How does a small helical protein grip a site made mostly of loops, where greasy side chains sit among charges and exposed backbone? It has to cover the nonpolar surface without stranding polar groups that would otherwise bond to water. That is the problem a DUF2141 domain-containing protein from Sphingomonadales poses for a 64-residue, three-helix minibinder.

The target: MAFEHLLPLATSIFLAAAAPGTTLDLPISNARNTKGVFHICVTAAERQFPDCSKDPAAIKRTVAATTRSVRIGGIPAGRYAVTLFHDENNNQRLDTMLGIPREGFGFSRNPAVRFGAPKFRQVEFQLVPGNNSQPIHLQYLL

The starting binder: MEELIKFLEKRFGDKMNAWKLMLLYDLVERYKEEEGIEGEIPKIEFTDEQMEELAERFEKEYLQ

A model of the two together, with the target as the first chain:
């Protein structure tokens, strides 16, 4: 009957409550087909945006292109951008013709894209404790 | 743009993904304005010296 049997009351710390971050829902719309996968990146790093391959802290998800929404929990509060691309042939690349995307892509806040990339400030958003939502509308230039 | 893209893909290899190619279009637009070059960006072509200069700027701005 040591202090450890009293731990059930102290274990009511519910360690989960001591570390809740943000939860981000990413509803996905406008996919032209369900072939292949979506590649998703959540990043706070502006330097090489929209390419987050060099951000070791980026949160990356690959989901079937049948997926209508992705939920990501445990994200520290802060400012983030999301990139998404529809990899229809599952070759792990956003395919291009003359440097123009041939497959679908999207960004948080859904900026209009013609040539070039959106700037981080155009797509960044705040994650606050609790639930956050950022709908991603796929865009196809070709 | 076709020769420039091939030049950069040869030089930088797998670092030239679609995201980087979108950034290349931003660089080319600025370069075109700076140099007073006429033409539509998708069809514009560059001299070997221009391609070398663009490659150095691209690496400095986007690959470091």

All structures and outcomes here are model predictions, untested by experiment. Each design edits the current lead, the best binder so far, and is compared with it.

## Design 1: Positions 15 and 21

In the binder, loop residue Lys15 has no steady partner, while Leu21 in helix 2 rests against target Thr96 and Gly99. What happens with Lys15 to Tyr and Leu21 to Asn?

Result: The design ranks higher and becomes the current lead. Tyr15 meets target Lys54, and Asn21 keeps only the Gly99 contact. An aromatic ring against a lysine may help, though the two edits cannot be separated.

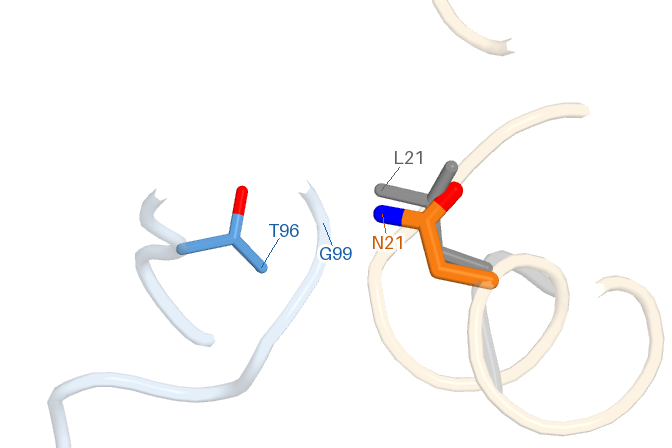
Leu21 to Asn beside Thr96 and Gly99, with the old side chain gray, the new one orange and target residues blue. Here and below, any dashes link polar atoms that lie close in one sampled model; only those that persist from model to model count as bonds in the text.

## Design 2: Positions 16, 22, 63 and 64

Binder Met22 nestles among target Pro101, Phe105, Gly116 and Ala117. Met16 has no stable contact, Leu63 grazes target Gln48, and the Gln64 backbone hydrogen-bonds to target Arg47. How do Met16 to Val, Met22 to Arg, Leu63 to Met and Gln64 to Arg fare?

Result: They are predicted to weaken binding sharply, and the binder cannot be placed reliably. A charge in the nonpolar surroundings of position 22 is a likely cause.

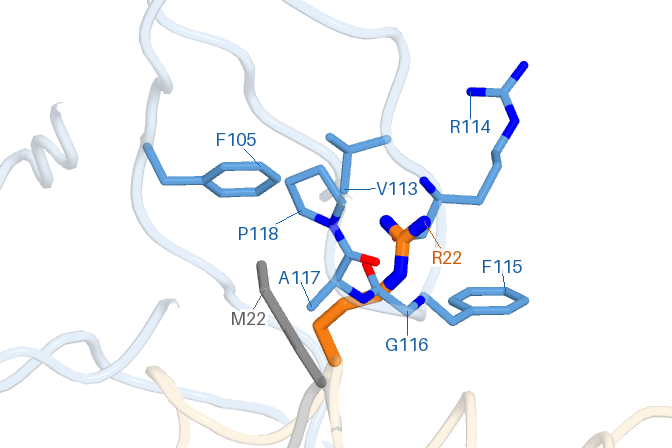
Met22 to Arg, overlaid on the lead's pose near target Phe105, Gly116 and Ala117.

## Design 3: Positions 22 and 64

Met22 to Ile puts a branched hydrocarbon by target Pro101 and Phe105, and Gln64 to Met alters the residue whose backbone bonds to target Arg47. What follows?

Result: The pair ranks far lower, with no dependable binding geometry. Isoleucine branches near the backbone, so it may fit poorly where flexible methionine reaches.

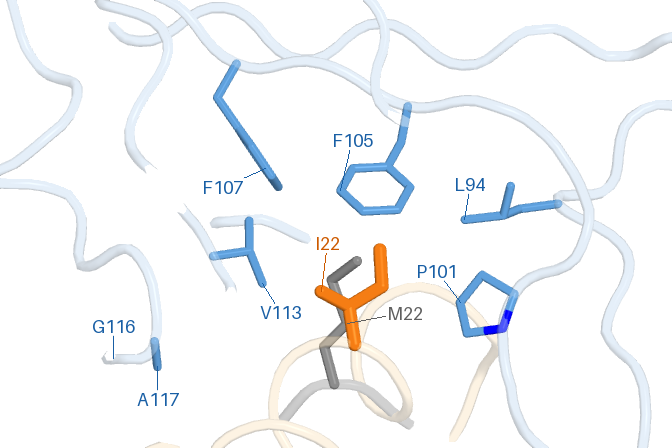
Met22 to Ile among target Pro101, Phe105 and Phe107.

## Design 4: Positions 20 and 42

Binder Lys20 forms a salt bridge with target Asp51 and a hydrogen bond with Gln48. Pro42 touches target Ile100 and Phe115. What do Lys20 to Arg and Pro42 to Gln do?

Result: They are expected to reduce affinity greatly, and the pose is uncertain. Arginine keeps the charge, so its shape or the loss of proline's nonpolar ring may be responsible.

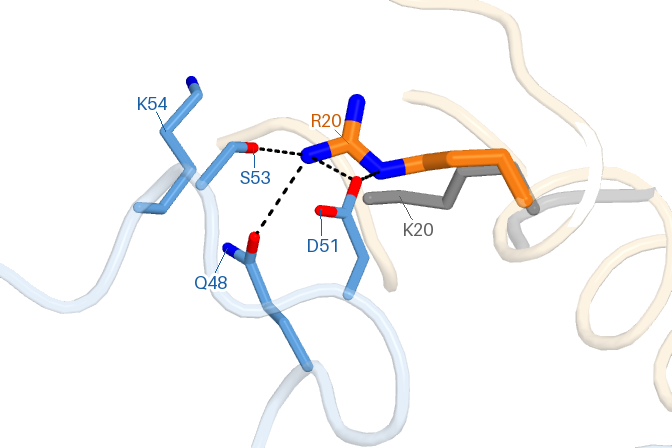
Lys20 to Arg near target Gln48 and Asp51.

## Design 5: Positions 17, 19, 20 and 25

Binder Trp19 sits among target Pro50, Asp51, Thr83, Phe85, Leu94, Phe105 and Phe107. Asn17 and Lys20 both engage target Asp51, while Tyr25 bonds to the target's Leu98 backbone. What comes of Asn17 to Asp, Trp19 to Lys, Lys20 to His and Tyr25 to Phe?

Result: The design ranks far lower and finds no convincing pose. Plausibly, it sets an acid beside an acid and drives a charge into an aromatic pocket.

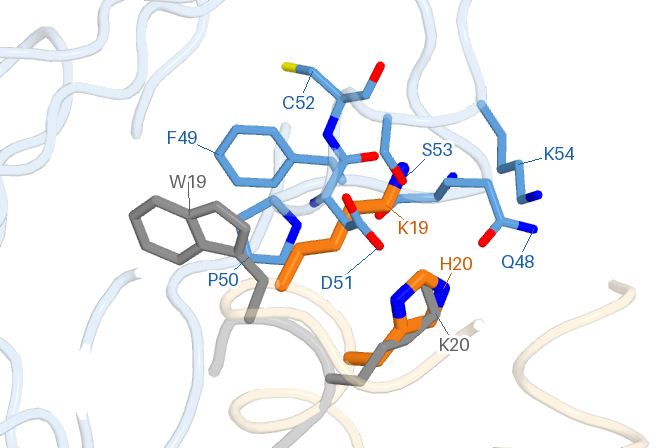
Trp19 to Lys and Lys20 to His, overlaid on the lead's pose near target Gln48, Pro50 and Asp51.

## Design 6: Positions 2, 26, 41 and 60

Binder Glu2 lies against target Leu98, and Asp26 touches target Gly116 and bonds to the Ala117 backbone. Ile41 lacks a steady contact, and Lys60 brushes target Arg47. What about Glu2 to Met, Asp26 to Asn, Ile41 to Pro and Lys60 to Thr?

Result: Together they are predicted to strengthen binding, and all four carry forward. Met2 and Asn26 keep the old contacts, Pro41 grazes target Phe115, and binder Glu40 gains a salt bridge to target Arg114. Removing charges beside uncharged surface may lower the cost of shedding water.

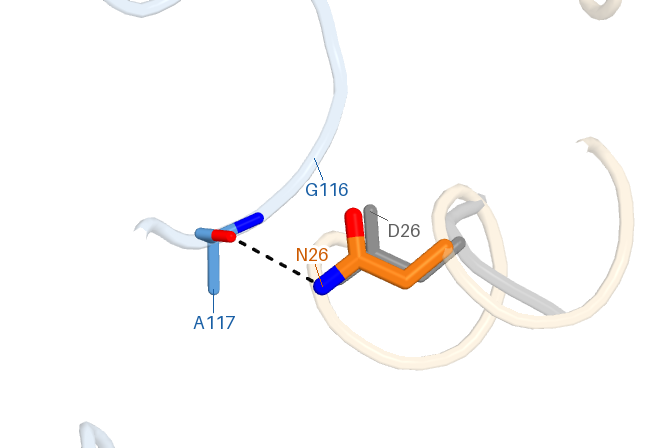
Asp26 to Asn beside target Gly116 and Ala117.

## Design 7: Positions 23 and 63

Binder Leu23 leans on target Pro50, while Leu63 skims target Arg47. How does the site respond to Leu23 to His and Leu63 to Tyr?

Result: The edits are expected to reduce affinity substantially. His23 makes no steady contact, Tyr63 stays marginal, and binder Trp19 loses target Thr83. Polar histidine probably covers proline less well than leucine does.

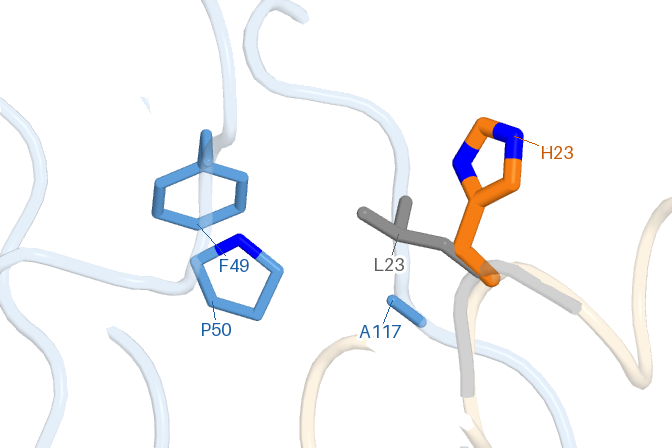
Leu23 to His near target Phe49, Pro50 and Ala117.

## Design 8: Positions 22 and 25

Binder Met22 now touches target Phe105, Phe107, Gly116 and Ala117. Tyr25 meets target Ile100 and Phe115 and bonds to the Leu98 backbone. Where do Met22 to Arg and Tyr25 to Phe rank?

Result: Far lower, without a reliable pose. Burying arginine is again suspect, although removing tyrosine's hydroxyl could contribute.

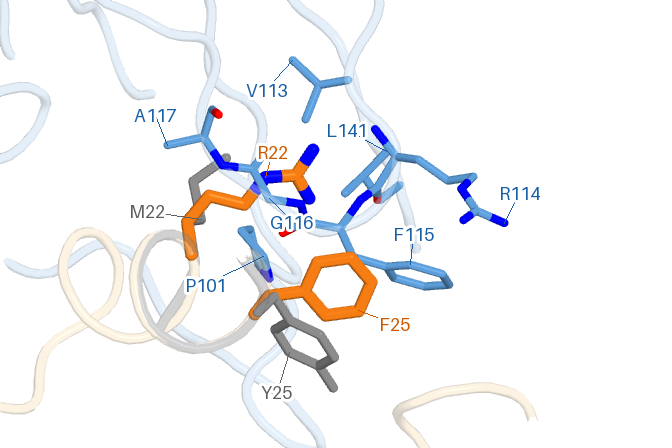
Met22 to Arg and Tyr25 to Phe, overlaid on the lead's pose near target Pro101 and Phe115.

## Design 9: Positions 19 and 22

Binder Trp19 reaches target Phe85 and Phe107, with Met22 also against Phe107. What is the effect of Trp19 to Phe with Met22 to Arg?

Result: Binding is predicted to weaken greatly, and no clear pose emerges. The smaller ring may add to the cost of a buried charge.

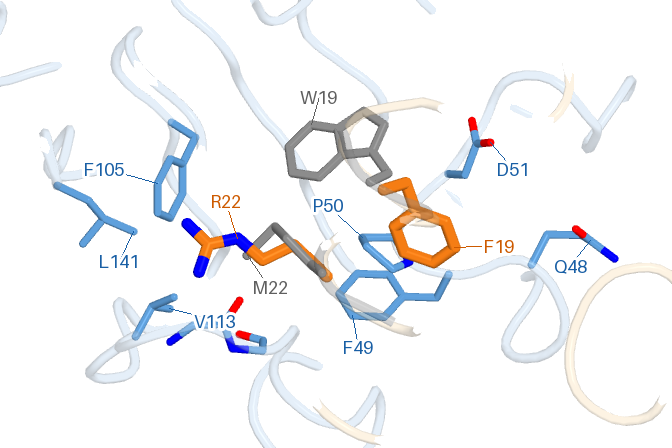
Trp19 to Phe and Met22 to Arg, overlaid on the lead's pose near target Pro50 and Phe105.

## Design 10: Positions 2 and 42

Binder Met2 in helix 1 touches target Leu98, and loop residue Pro42 touches target Phe115. What changes with Met2 to Tyr and Pro42 to Tyr?

Result: The pair is expected to enhance affinity and joins the current lead. Tyr2 covers target Leu98 and Gly99. Tyr42 contacts target Gly99, Ile100 and Phe115 and hydrogen-bonds to the Gly99 backbone. Tyrosine likely suits this loop because glycine leaves its backbone accessible to flat rings and hydrogen-bond partners.

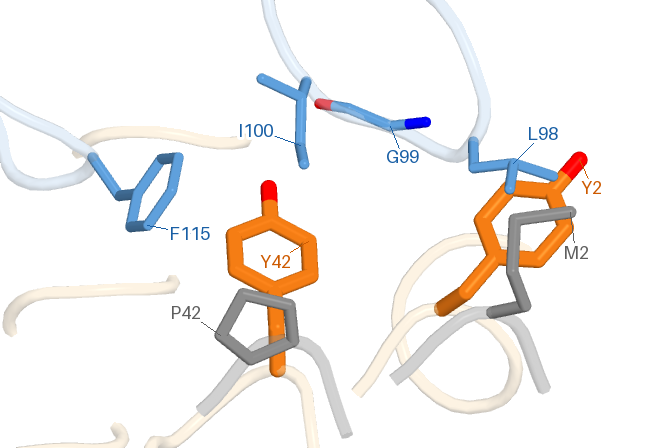
Pro42 to Tyr and Met2 to Tyr around target Leu98, Gly99, Ile100 and Phe115.

## Design 11: Positions 17, 40, 63 and 64

Binder Asn17 bonds to target Asp51, and Glu40 now rests on target Phe115. Leu63 and Gln64 sit by target Gln48 and Arg47. How do Asn17 to Lys, Glu40 to Asp, Leu63 to Met and Gln64 to Asn compare?

Result: The design ranks far lower, its placement unresolved. Lysine complements Asp51 in charge but may be too long to replace asparagine's hydrogen bond.

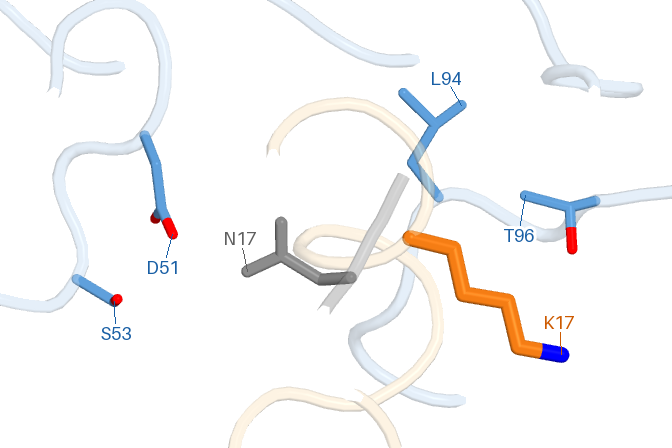
Asn17 to Lys, overlaid on the lead's pose near target Asp51 and Ser53.

## Design 12: Positions 23, 26, 40 and 62

Binder Leu23 touches target Pro50 and Ala117, and Asn26 bonds to the latter's backbone. Glu40 meets target Phe115, and Tyr62's backbone bonds to target Gln48. What follows from Leu23 to Ala, Asn26 to Leu, Glu40 to Leu and Tyr62 to Phe?

Result: These edits are predicted to weaken binding severely, leaving no trustworthy pose. Alanine probably covers too little of Pro50, and leucine's side chain cannot hydrogen-bond at position 26.

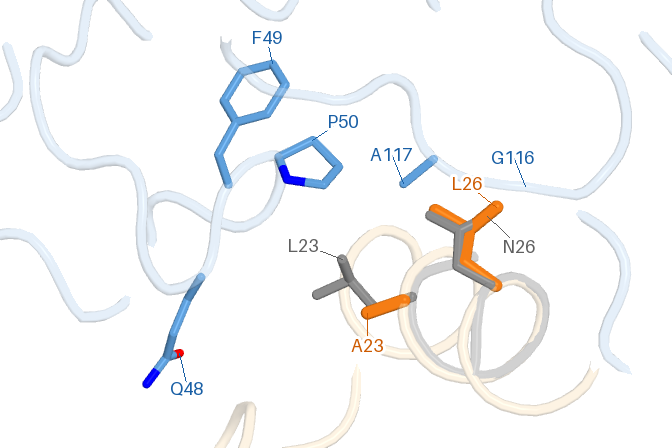
Asn26 to Leu and Leu23 to Ala, overlaid on the lead's pose near target Pro50, Gly116 and Ala117.

## Design 13: Positions 22 and 23

Binder Met22 lies between target Pro101, Phe105 and the Phe115 to Ala117 stretch, with Leu23 on target Pro50. What do Met22 to Phe and Leu23 to Lys bring?

Result: The design ranks far lower. Yet Phe22 keeps methionine's contacts and adds target Val113, and Lys23 bonds to the backbones of target Arg47 and Phe49. Binder Tyr2 and Ile5 lose target Gly99, so local gains may come at the expense of overall fit.

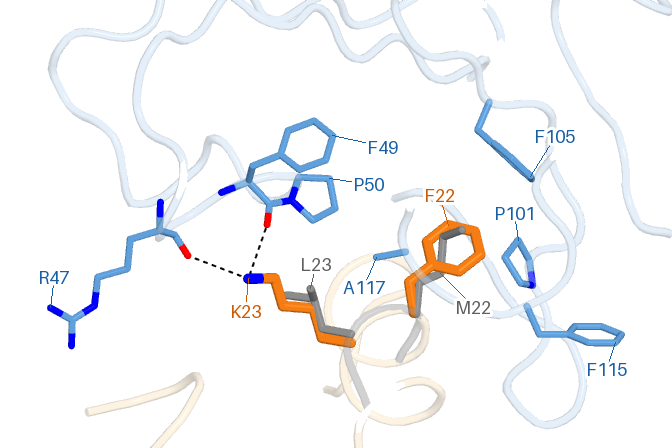
Met22 to Phe and Leu23 to Lys with target Arg47, Phe49, Pro50 and Phe105.

## Design 14: Tryptophan at 19 or 22

Binder Trp19 and Met22 both contact target Phe105. What if the large ring moves one helical turn, through Trp19 to Ile and Met22 to Trp?

Result: The move is expected to reduce affinity steeply, and the binder has no well-defined position. Isoleucine likely underfills one pocket while tryptophan crowds the other.

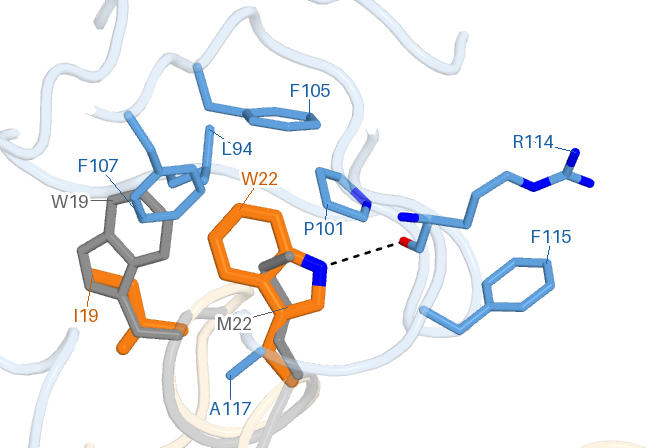
Met22 to Trp and Trp19 to Ile near target Leu94, Phe105 and Phe107.

## Design 15: Positions 5 and 64

Binder Ile5 rests on target Gly99, and Gln64's backbone bonds to target Arg47. What happens when each loses a carbon, with Ile5 to Val and Gln64 to Asn?

Result: The design ranks lower. Asn64 keeps the bond, but Val5 hardly reaches Gly99, binder Tyr2 loses it, and Glu40 leaves target Phe115. Looser packing against these loops is a reasonable explanation.

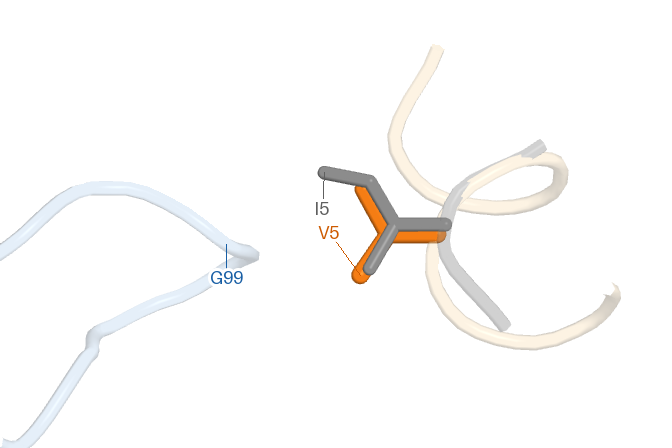
Ile5 to Val beside target Gly99.

## Design 16: Positions 18 and 19

Binder Ala18 touches target Leu94, beside Trp19 in its aromatic pocket. How do Ala18 to His and Trp19 to Phe perform?

Result: They are predicted to weaken binding greatly. His18 adds a contact with target Phe85, but Phe19 misses target Leu94 and Phe105. A single ring seems too small for this pocket, though histidine may also shift the helix.

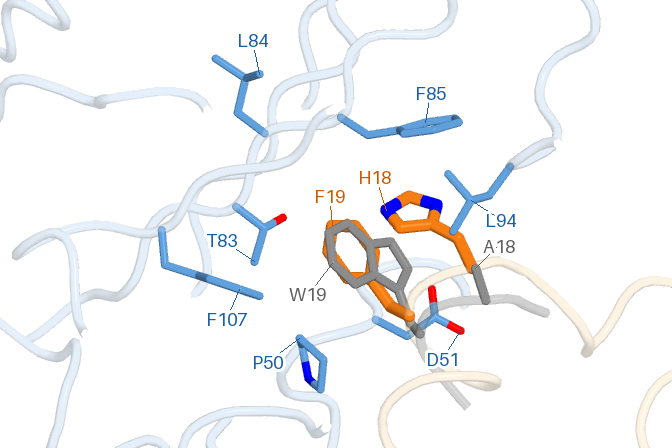
Trp19 to Phe and Ala18 to His among target Pro50, Phe85, Leu94 and Phe107.

## What the predictions favor

Design 10 is the best overall and ranks far higher than the start. Its net edits are Glu2 to Tyr, Lys15 to Tyr, Leu21 to Asn, Asp26 to Asn, Ile41 to Pro, Pro42 to Tyr and Lys60 to Thr.

The final binder: MYELIKFLEKRFGDYMNAWKNMLLYNLVERYKEEEGIEGEPYKIEFTDEQMEELAERFETEYLQ

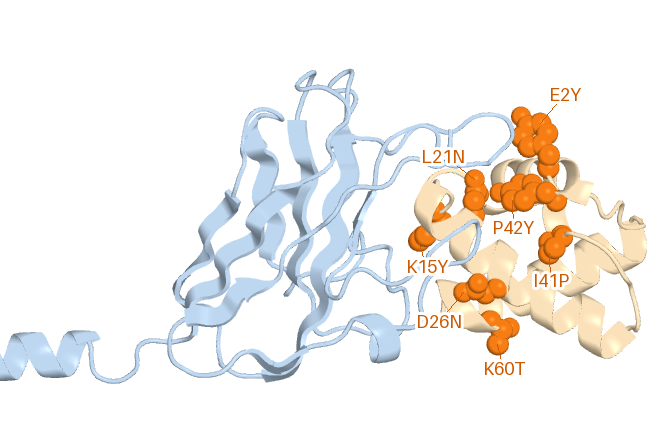
The final complex, with the target pale blue, the binder pale orange and side chains that differ from the start as orange spheres.

Because edits always come in groups, each position's preference is an inference. The predictions favor a nonpolar core on binder helix 2: a large Trp19 against the target's phenylalanines, a flexible Met22 beside it and Leu23 over target Pro50. Polar binder residues border this core, with Asn17 and Lys20 engaging target Asp51, and Asn21 and Asn26 bonding to the target backbone at Gly99 and Ala117.

At the rim, they favor binder Tyr2, Ile5 and Tyr42 around target Gly99, and Tyr15 against target Lys54. They argue against designs that put charge into the core, shrink Trp19, make position 22 branched or bulky, or replace the partners of target Asp51.